Student: The target is the ATP-dependent Clp protease adapter protein ClpS.

Target sequence: MHNYTNLAMEKTRTKPAKSELKKPSRFQVLLLNDDYTTMEFVIQVLQQFFDKTEESAYAIMLKVHIDGEGVCGIYSFDVAQTKISQVINFSRQNEQPLMCVIRELDLT

Starting binder: MLTLAEKIRRNAEKFIRRLASAEGKKYAIAGPITDPDTGTTYVAFYYFRREGDEWKLVAVTLERLQ

Structures and binding effects alike are computed here, not measured.

The first round makes K26R and V43A in the binder. K26 rests against the target's E104, and V43 against its I88. What happens?

Tutor: Predicted affinity increases, making this the best design so far. The binder shifts: R26 meets target F27, while A43 still touches I88. A smaller residue at 43 may let the binder sit closer, but neither mutation is tested alone.

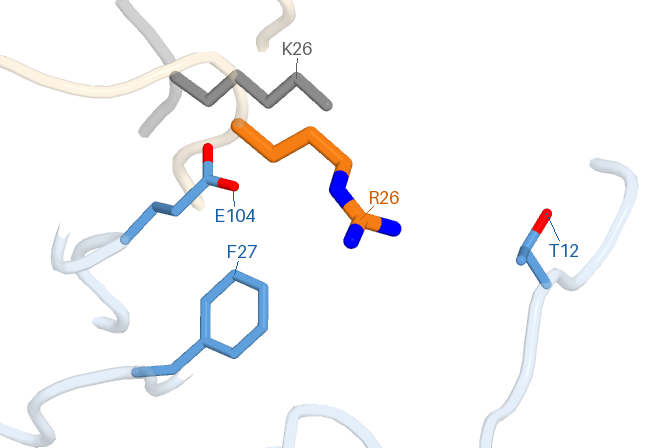
K26R, with the old side chain gray, the new one orange, and target T12, F27 and E104 blue. Throughout, dashed lines are the polar contacts of just the one model drawn; the description keeps to bonds found in a majority of the models.

Student: Building on that, what about R18M with F45H? The helix residue R18 grazes target L32, and F45, on the second strand, contacts target I84.

Tutor: Computed binding goes down sharply, so both are discarded. No reliable pose emerges. Polar histidine may suit I84 poorly, though losing the arginine could also matter.

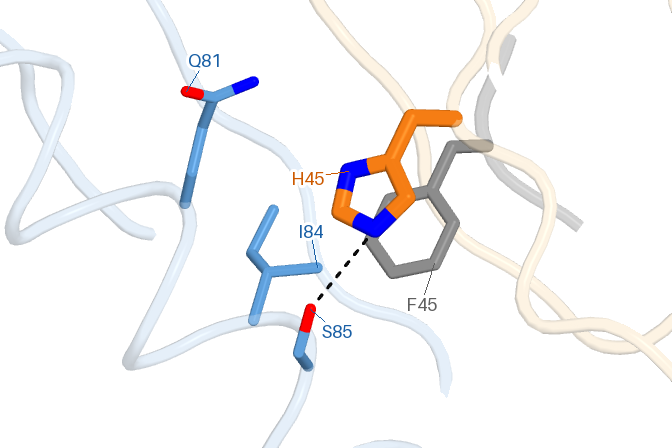
F45H near target Q81, I84 and S85.

Student: And A43W, at the second-strand alanine touching target I88?

Tutor: It is predicted to bind worse, and alanine stays. The binder's placement is uncertain, but tryptophan is probably too bulky here.

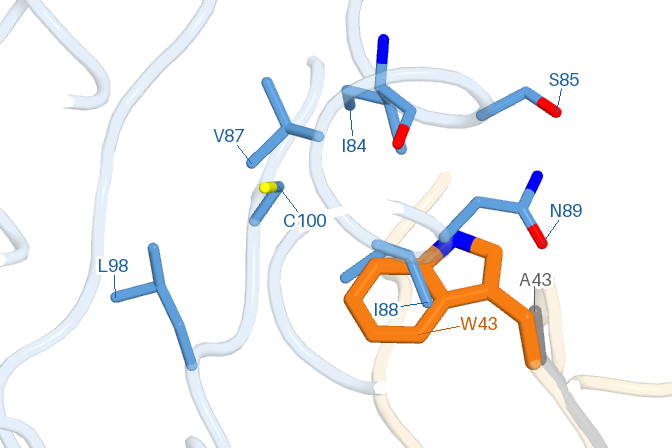
A43W overlaid on the earlier pose, near target I84, S85, I88 and N89.

Student: What does A43L do at that same contact with target I88?

Tutor: The predicted effect is strongly negative, again without a dependable pose. Both replacements suggest a tight space, although size alone doesn't explain why leucine fares worse than tryptophan.

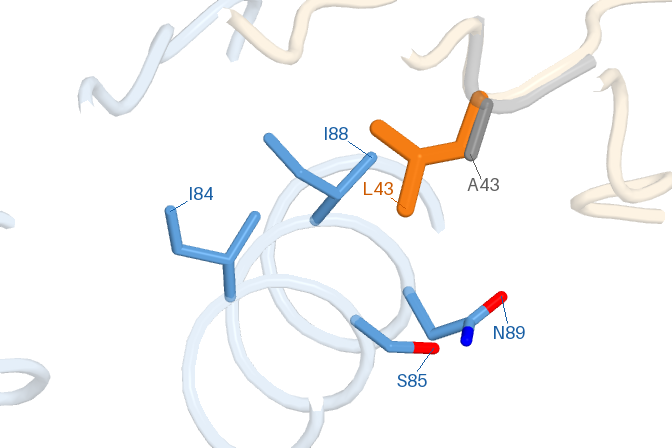
A43L overlaid on the earlier pose, near target I84, S85, I88 and N89.

Student: Next is A28M. On the first strand, A28 touches target I102, and their backbones hydrogen-bond.

Tutor: Predicted affinity is essentially unchanged, so A28 remains. Methionine keeps those contacts and reaches target I84, but the pose shifts and binder F45 loses I84. One contact may simply replace another.

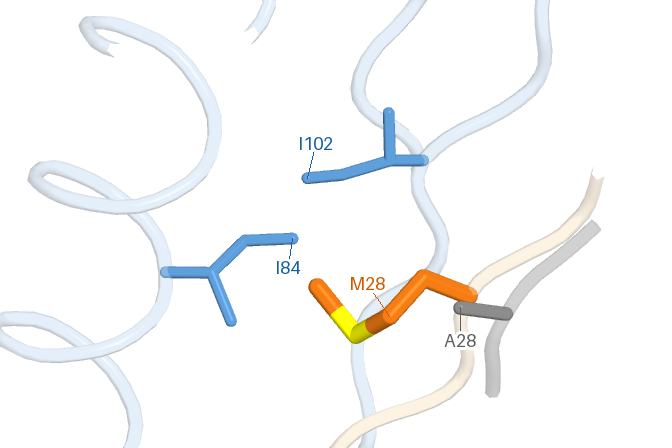
A28M beside target I84 and I102.

Student: What about its neighbor, with I29R? I29 lies against target V101.

Tutor: That is far inferior by the score and is dropped. There is no trustworthy pose, but a charged side chain plausibly suits this hydrophobic contact poorly.

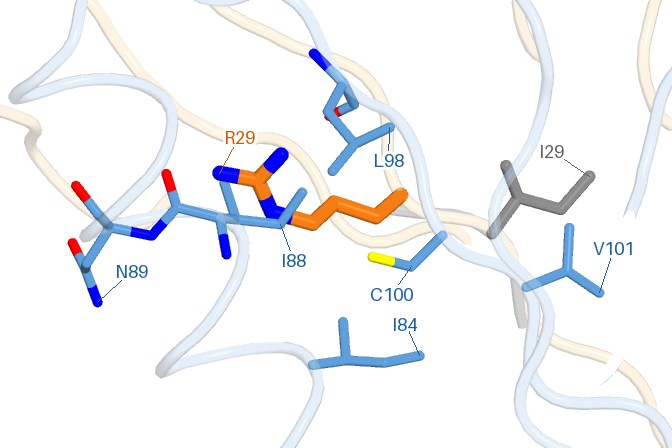
I29R overlaid on the earlier pose, with target L98, C100 and V101 among the residues shown.

Student: Now Y27Q with T41V. Y27, on the first strand, contacts target V101 and R103. T41, on the second, touches and hydrogen-bonds to target R92.

Tutor: Computed binding goes up greatly, and both carry forward. Q27 hydrogen-bonds to R103, while V41 rests on R92 without a hydrogen bond. The pose shifts, and binder I29 leaves V101. Glutamine's amide may be a good partner for arginine, but the credit can't be divided.

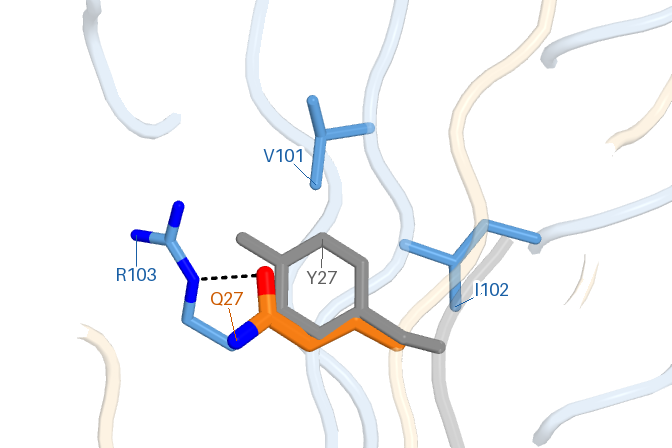
Y27Q beside target V101, I102 and R103.

Student: How does R18Q fare? R18 only brushes target L32 and N33.

Tutor: Predicted affinity decreases steeply, so R18 stays. Q18 makes no lasting target contact. Arginine's length or charge may matter more than those light contacts suggest.

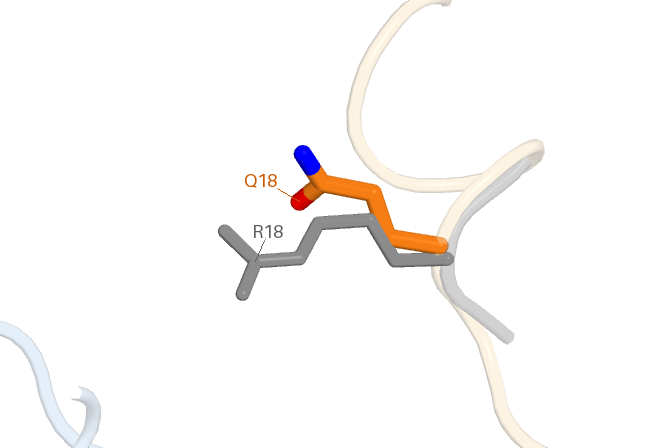
R18Q, with the old binder overlaid on the new pose and no target residue close enough to show.

Student: Then come two loop mutations, A22L and L65A. A22 grazes target R103, while L65 lies across target I88, N89 and R92.

Tutor: The pair is predicted to bind much worse and is set aside. L22 settles against R103, and binder I29 and A30 gain contacts with target V101 and I84, but A65 retains only R92. Losing leucine's broad coverage may outweigh the gains.

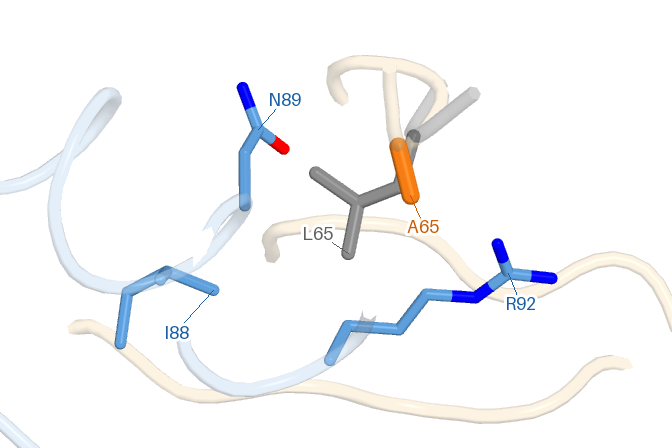
L65A beside target I88, N89 and R92.

Student: What about Y47F? On the second strand, Y47 meets target F77 and hydrogen-bonds to target Q81.

Tutor: The predicted effect is positive, and F47 joins the best design so far. The ring still meets F77, so the lost hydroxyl seems dispensable. Binder R18 and I29 now contact target L32, and R18 bonds to the backbone of target N33, while binder K25 loses its backbone hydrogen bond to target E104. The benefit may come from this wider adjustment.

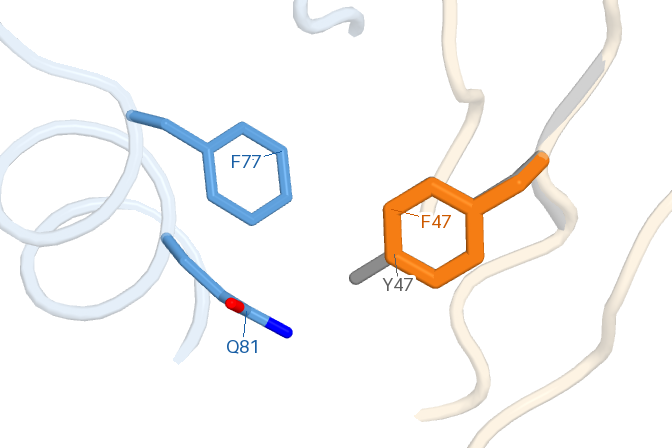
Y47F near target F77 and Q81, with the old binder overlaid on the new pose.

Student: And R9T with Q27M? R9, in the helix, has no stable target contact; Q27 touches and hydrogen-bonds to target R103.

Tutor: Computed binding goes down a long way, and neither is kept. T9 makes no stable contact either. M27 touches R103 without the hydrogen bond, and binder A22, R26 and I29 lose contacts. The missing bond is a plausible cause, though R9T could affect the helix.

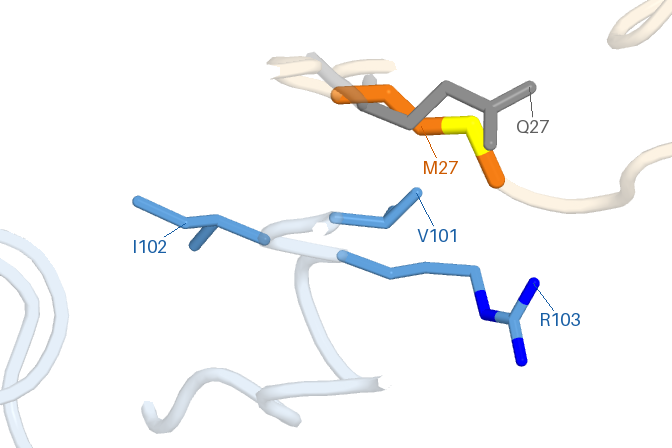
Q27M beside target V101, I102 and R103.

Student: The next round pairs R18V with A22G. R18 engages target L32 and the N33 backbone, and A22 leans on target R103.

Tutor: By the score, this is far inferior to the best design so far. Neither new residue holds a target contact, the pose moves, and binder I29 and F45 lose hydrophobic contacts. That fits a need for arginine at 18, though glycine may also loosen the loop.

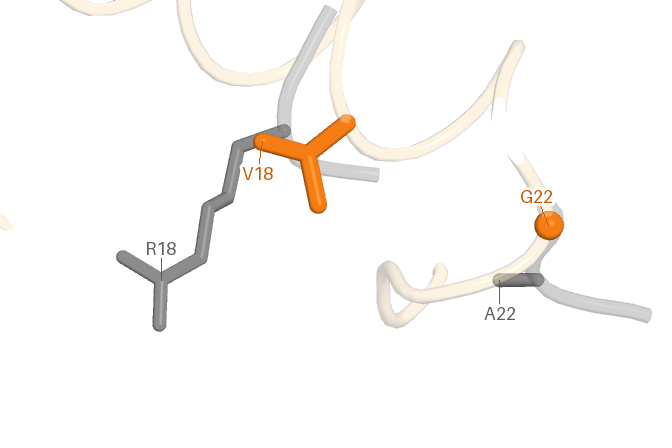
R18V and A22G, with the old binder overlaid on the new pose and no target residue close enough to show.

Student: What of A22D with K25H? In that loop, A22 contacts target R103, and K25 skims target E104.

Tutor: Predicted affinity decreases, so both are left behind. H25 makes a backbone hydrogen bond to E104, but D22 doesn't engage R103 despite their opposite charges. Binder I29 also loses target L32 and V101. Aspartate may fit this loop poorly, though its effect isn't isolated.

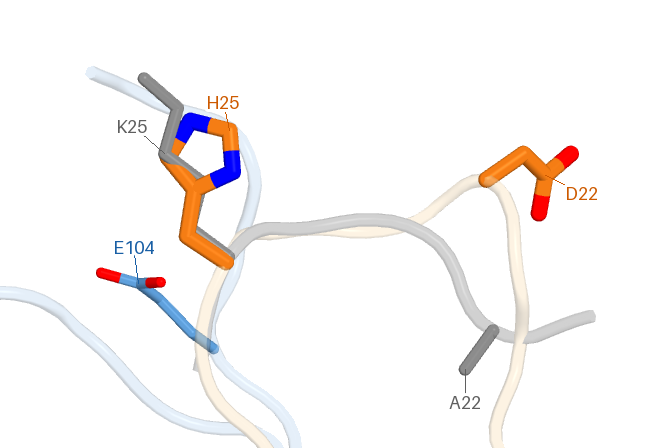
A22D and K25H near target E104, with the old binder overlaid on the new pose.

Student: How about Q27N with L65V? Q27 hydrogen-bonds to target R103, and L65 covers target I88, N89 and R92.

Tutor: The predicted effect is strongly negative, and the pair is rejected. N27 keeps the bond, but V65 reaches only N89. The pose shifts, costing binder R18, A22 and I29 contacts. Either shorter side chain may lack the necessary reach.

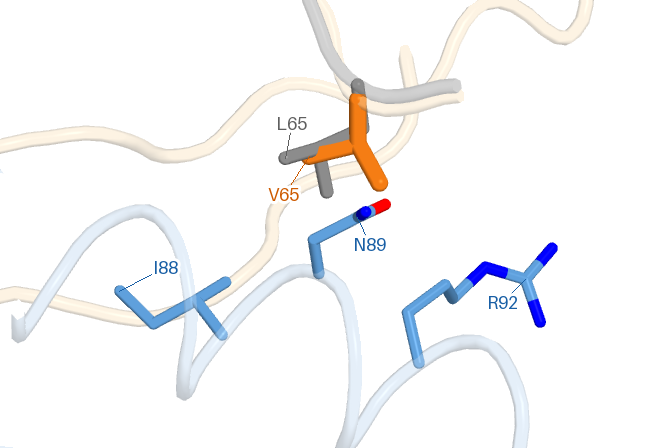
L65V beside target I88, N89 and R92.

Student: And A22T alone, at the contact with target R103?

Tutor: Computed binding holds about level, so A22 stays. T22 still touches R103. Binder K25 regains its backbone bond to target E104, but binder I29 loses target L32 and V101, and binder E23 meets the like-charged target D106. These changes may cancel.

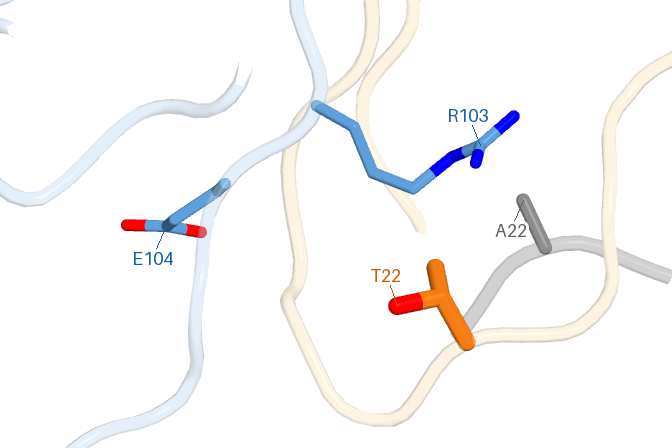
A22T near target R103 and E104, with the old binder overlaid on the new pose.

Student: What does P32M do? P32, on the first strand, sits against target I88.

Tutor: It is predicted to bind about equally well and isn't adopted. M32 trades I88 for target S91, R92 and P97. Binder K25 again bonds to target E104, but binder E23 approaches target D106, binder R18 loses target L32 and N33, and binder I29 loses L32, perhaps offsetting the gains.

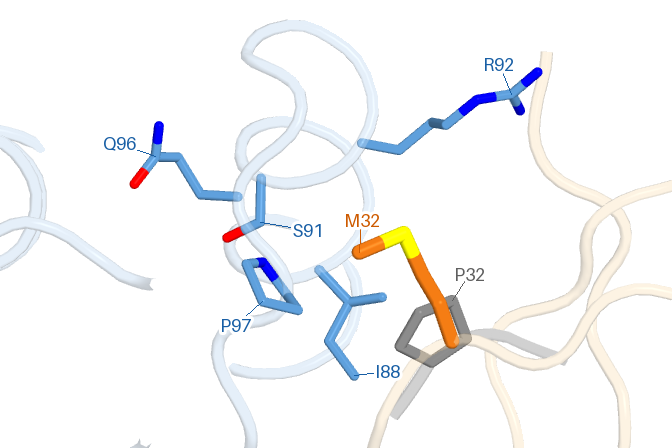
P32M among target I88, S91, R92 and P97.

Student: And G24A together with P32M? G24, in the loop, has no lasting target contact, and P32 touches target I88.

Tutor: Predicted affinity increases, and both are kept. A24 touches target R103, and M32 again reaches target S91, R92 and P97. Binder R18 and I29 keep their contacts, although binder F45 loses target I102 and binder Q66 loses a backbone bond to target N89. Since P32M alone is neutral, G24A appears to make the difference in this pairing, perhaps through its new contact or a stiffer loop.

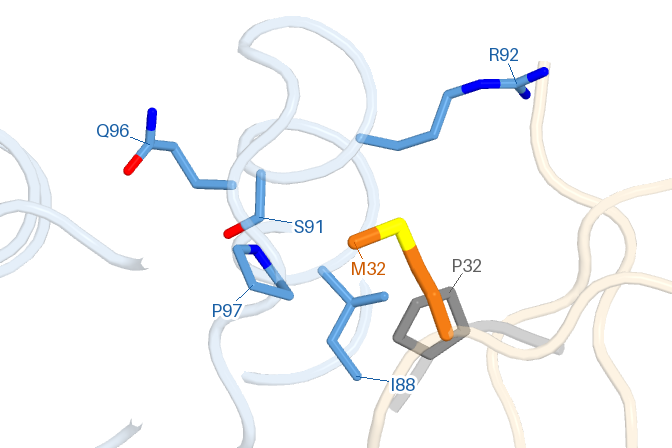
P32M among target I88, S91, R92, Q96 and P97.

Student: Which design is best overall?

Tutor: That one, which is predicted to bind far better than the start and has a confidently modelled interface. It carries G24A, K26R, Y27Q, P32M, T41V, V43A and Y47F.

Final binder: MLTLAEKIRRNAEKFIRRLASAEAKRQAIAGMITDPDTGTVYAAFYFFRREGDEWKLVAVTLERLQ

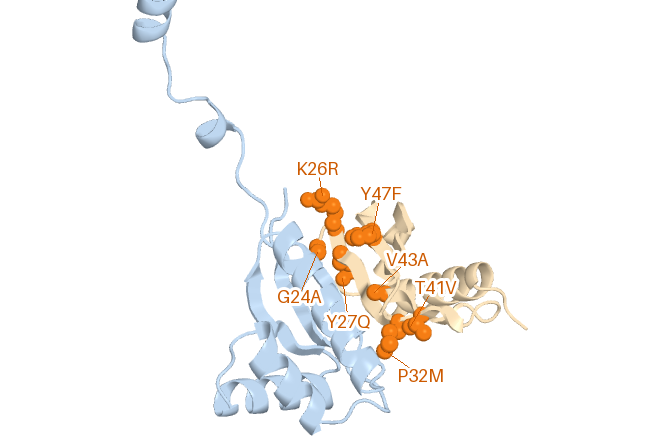
The final complex, with the target pale blue, the binder pale orange, and side chains that differ from the start as orange spheres.

Student: So what does ClpS want from a binder?

Tutor: The predictions favor a strand paired with the target's own, through backbone hydrogen bonds from binder R26, A28 and A30 to target E104, I102 and C100. R26 also forms a salt bridge with E104. Around target R103, they favor glutamine at binder position 27 and small residues at 22 and 24. In the binder's helix, they favor arginine at 18, which reaches the backbone of target N33 and G68.

Hydrophobic side chains supply much of the rest: binder I29 on target L32 and V101, F45 on target I84, F47 on target F77, and M32, V41 and L65 around target R92. Binder position 43, facing target I88, does best as alanine.

The predictions disfavor bulk at 43, arginine at 29 and replacing R18. Shortening L65, histidine at 45 and methionine at 27 also look risky, though each appears only alongside another mutation.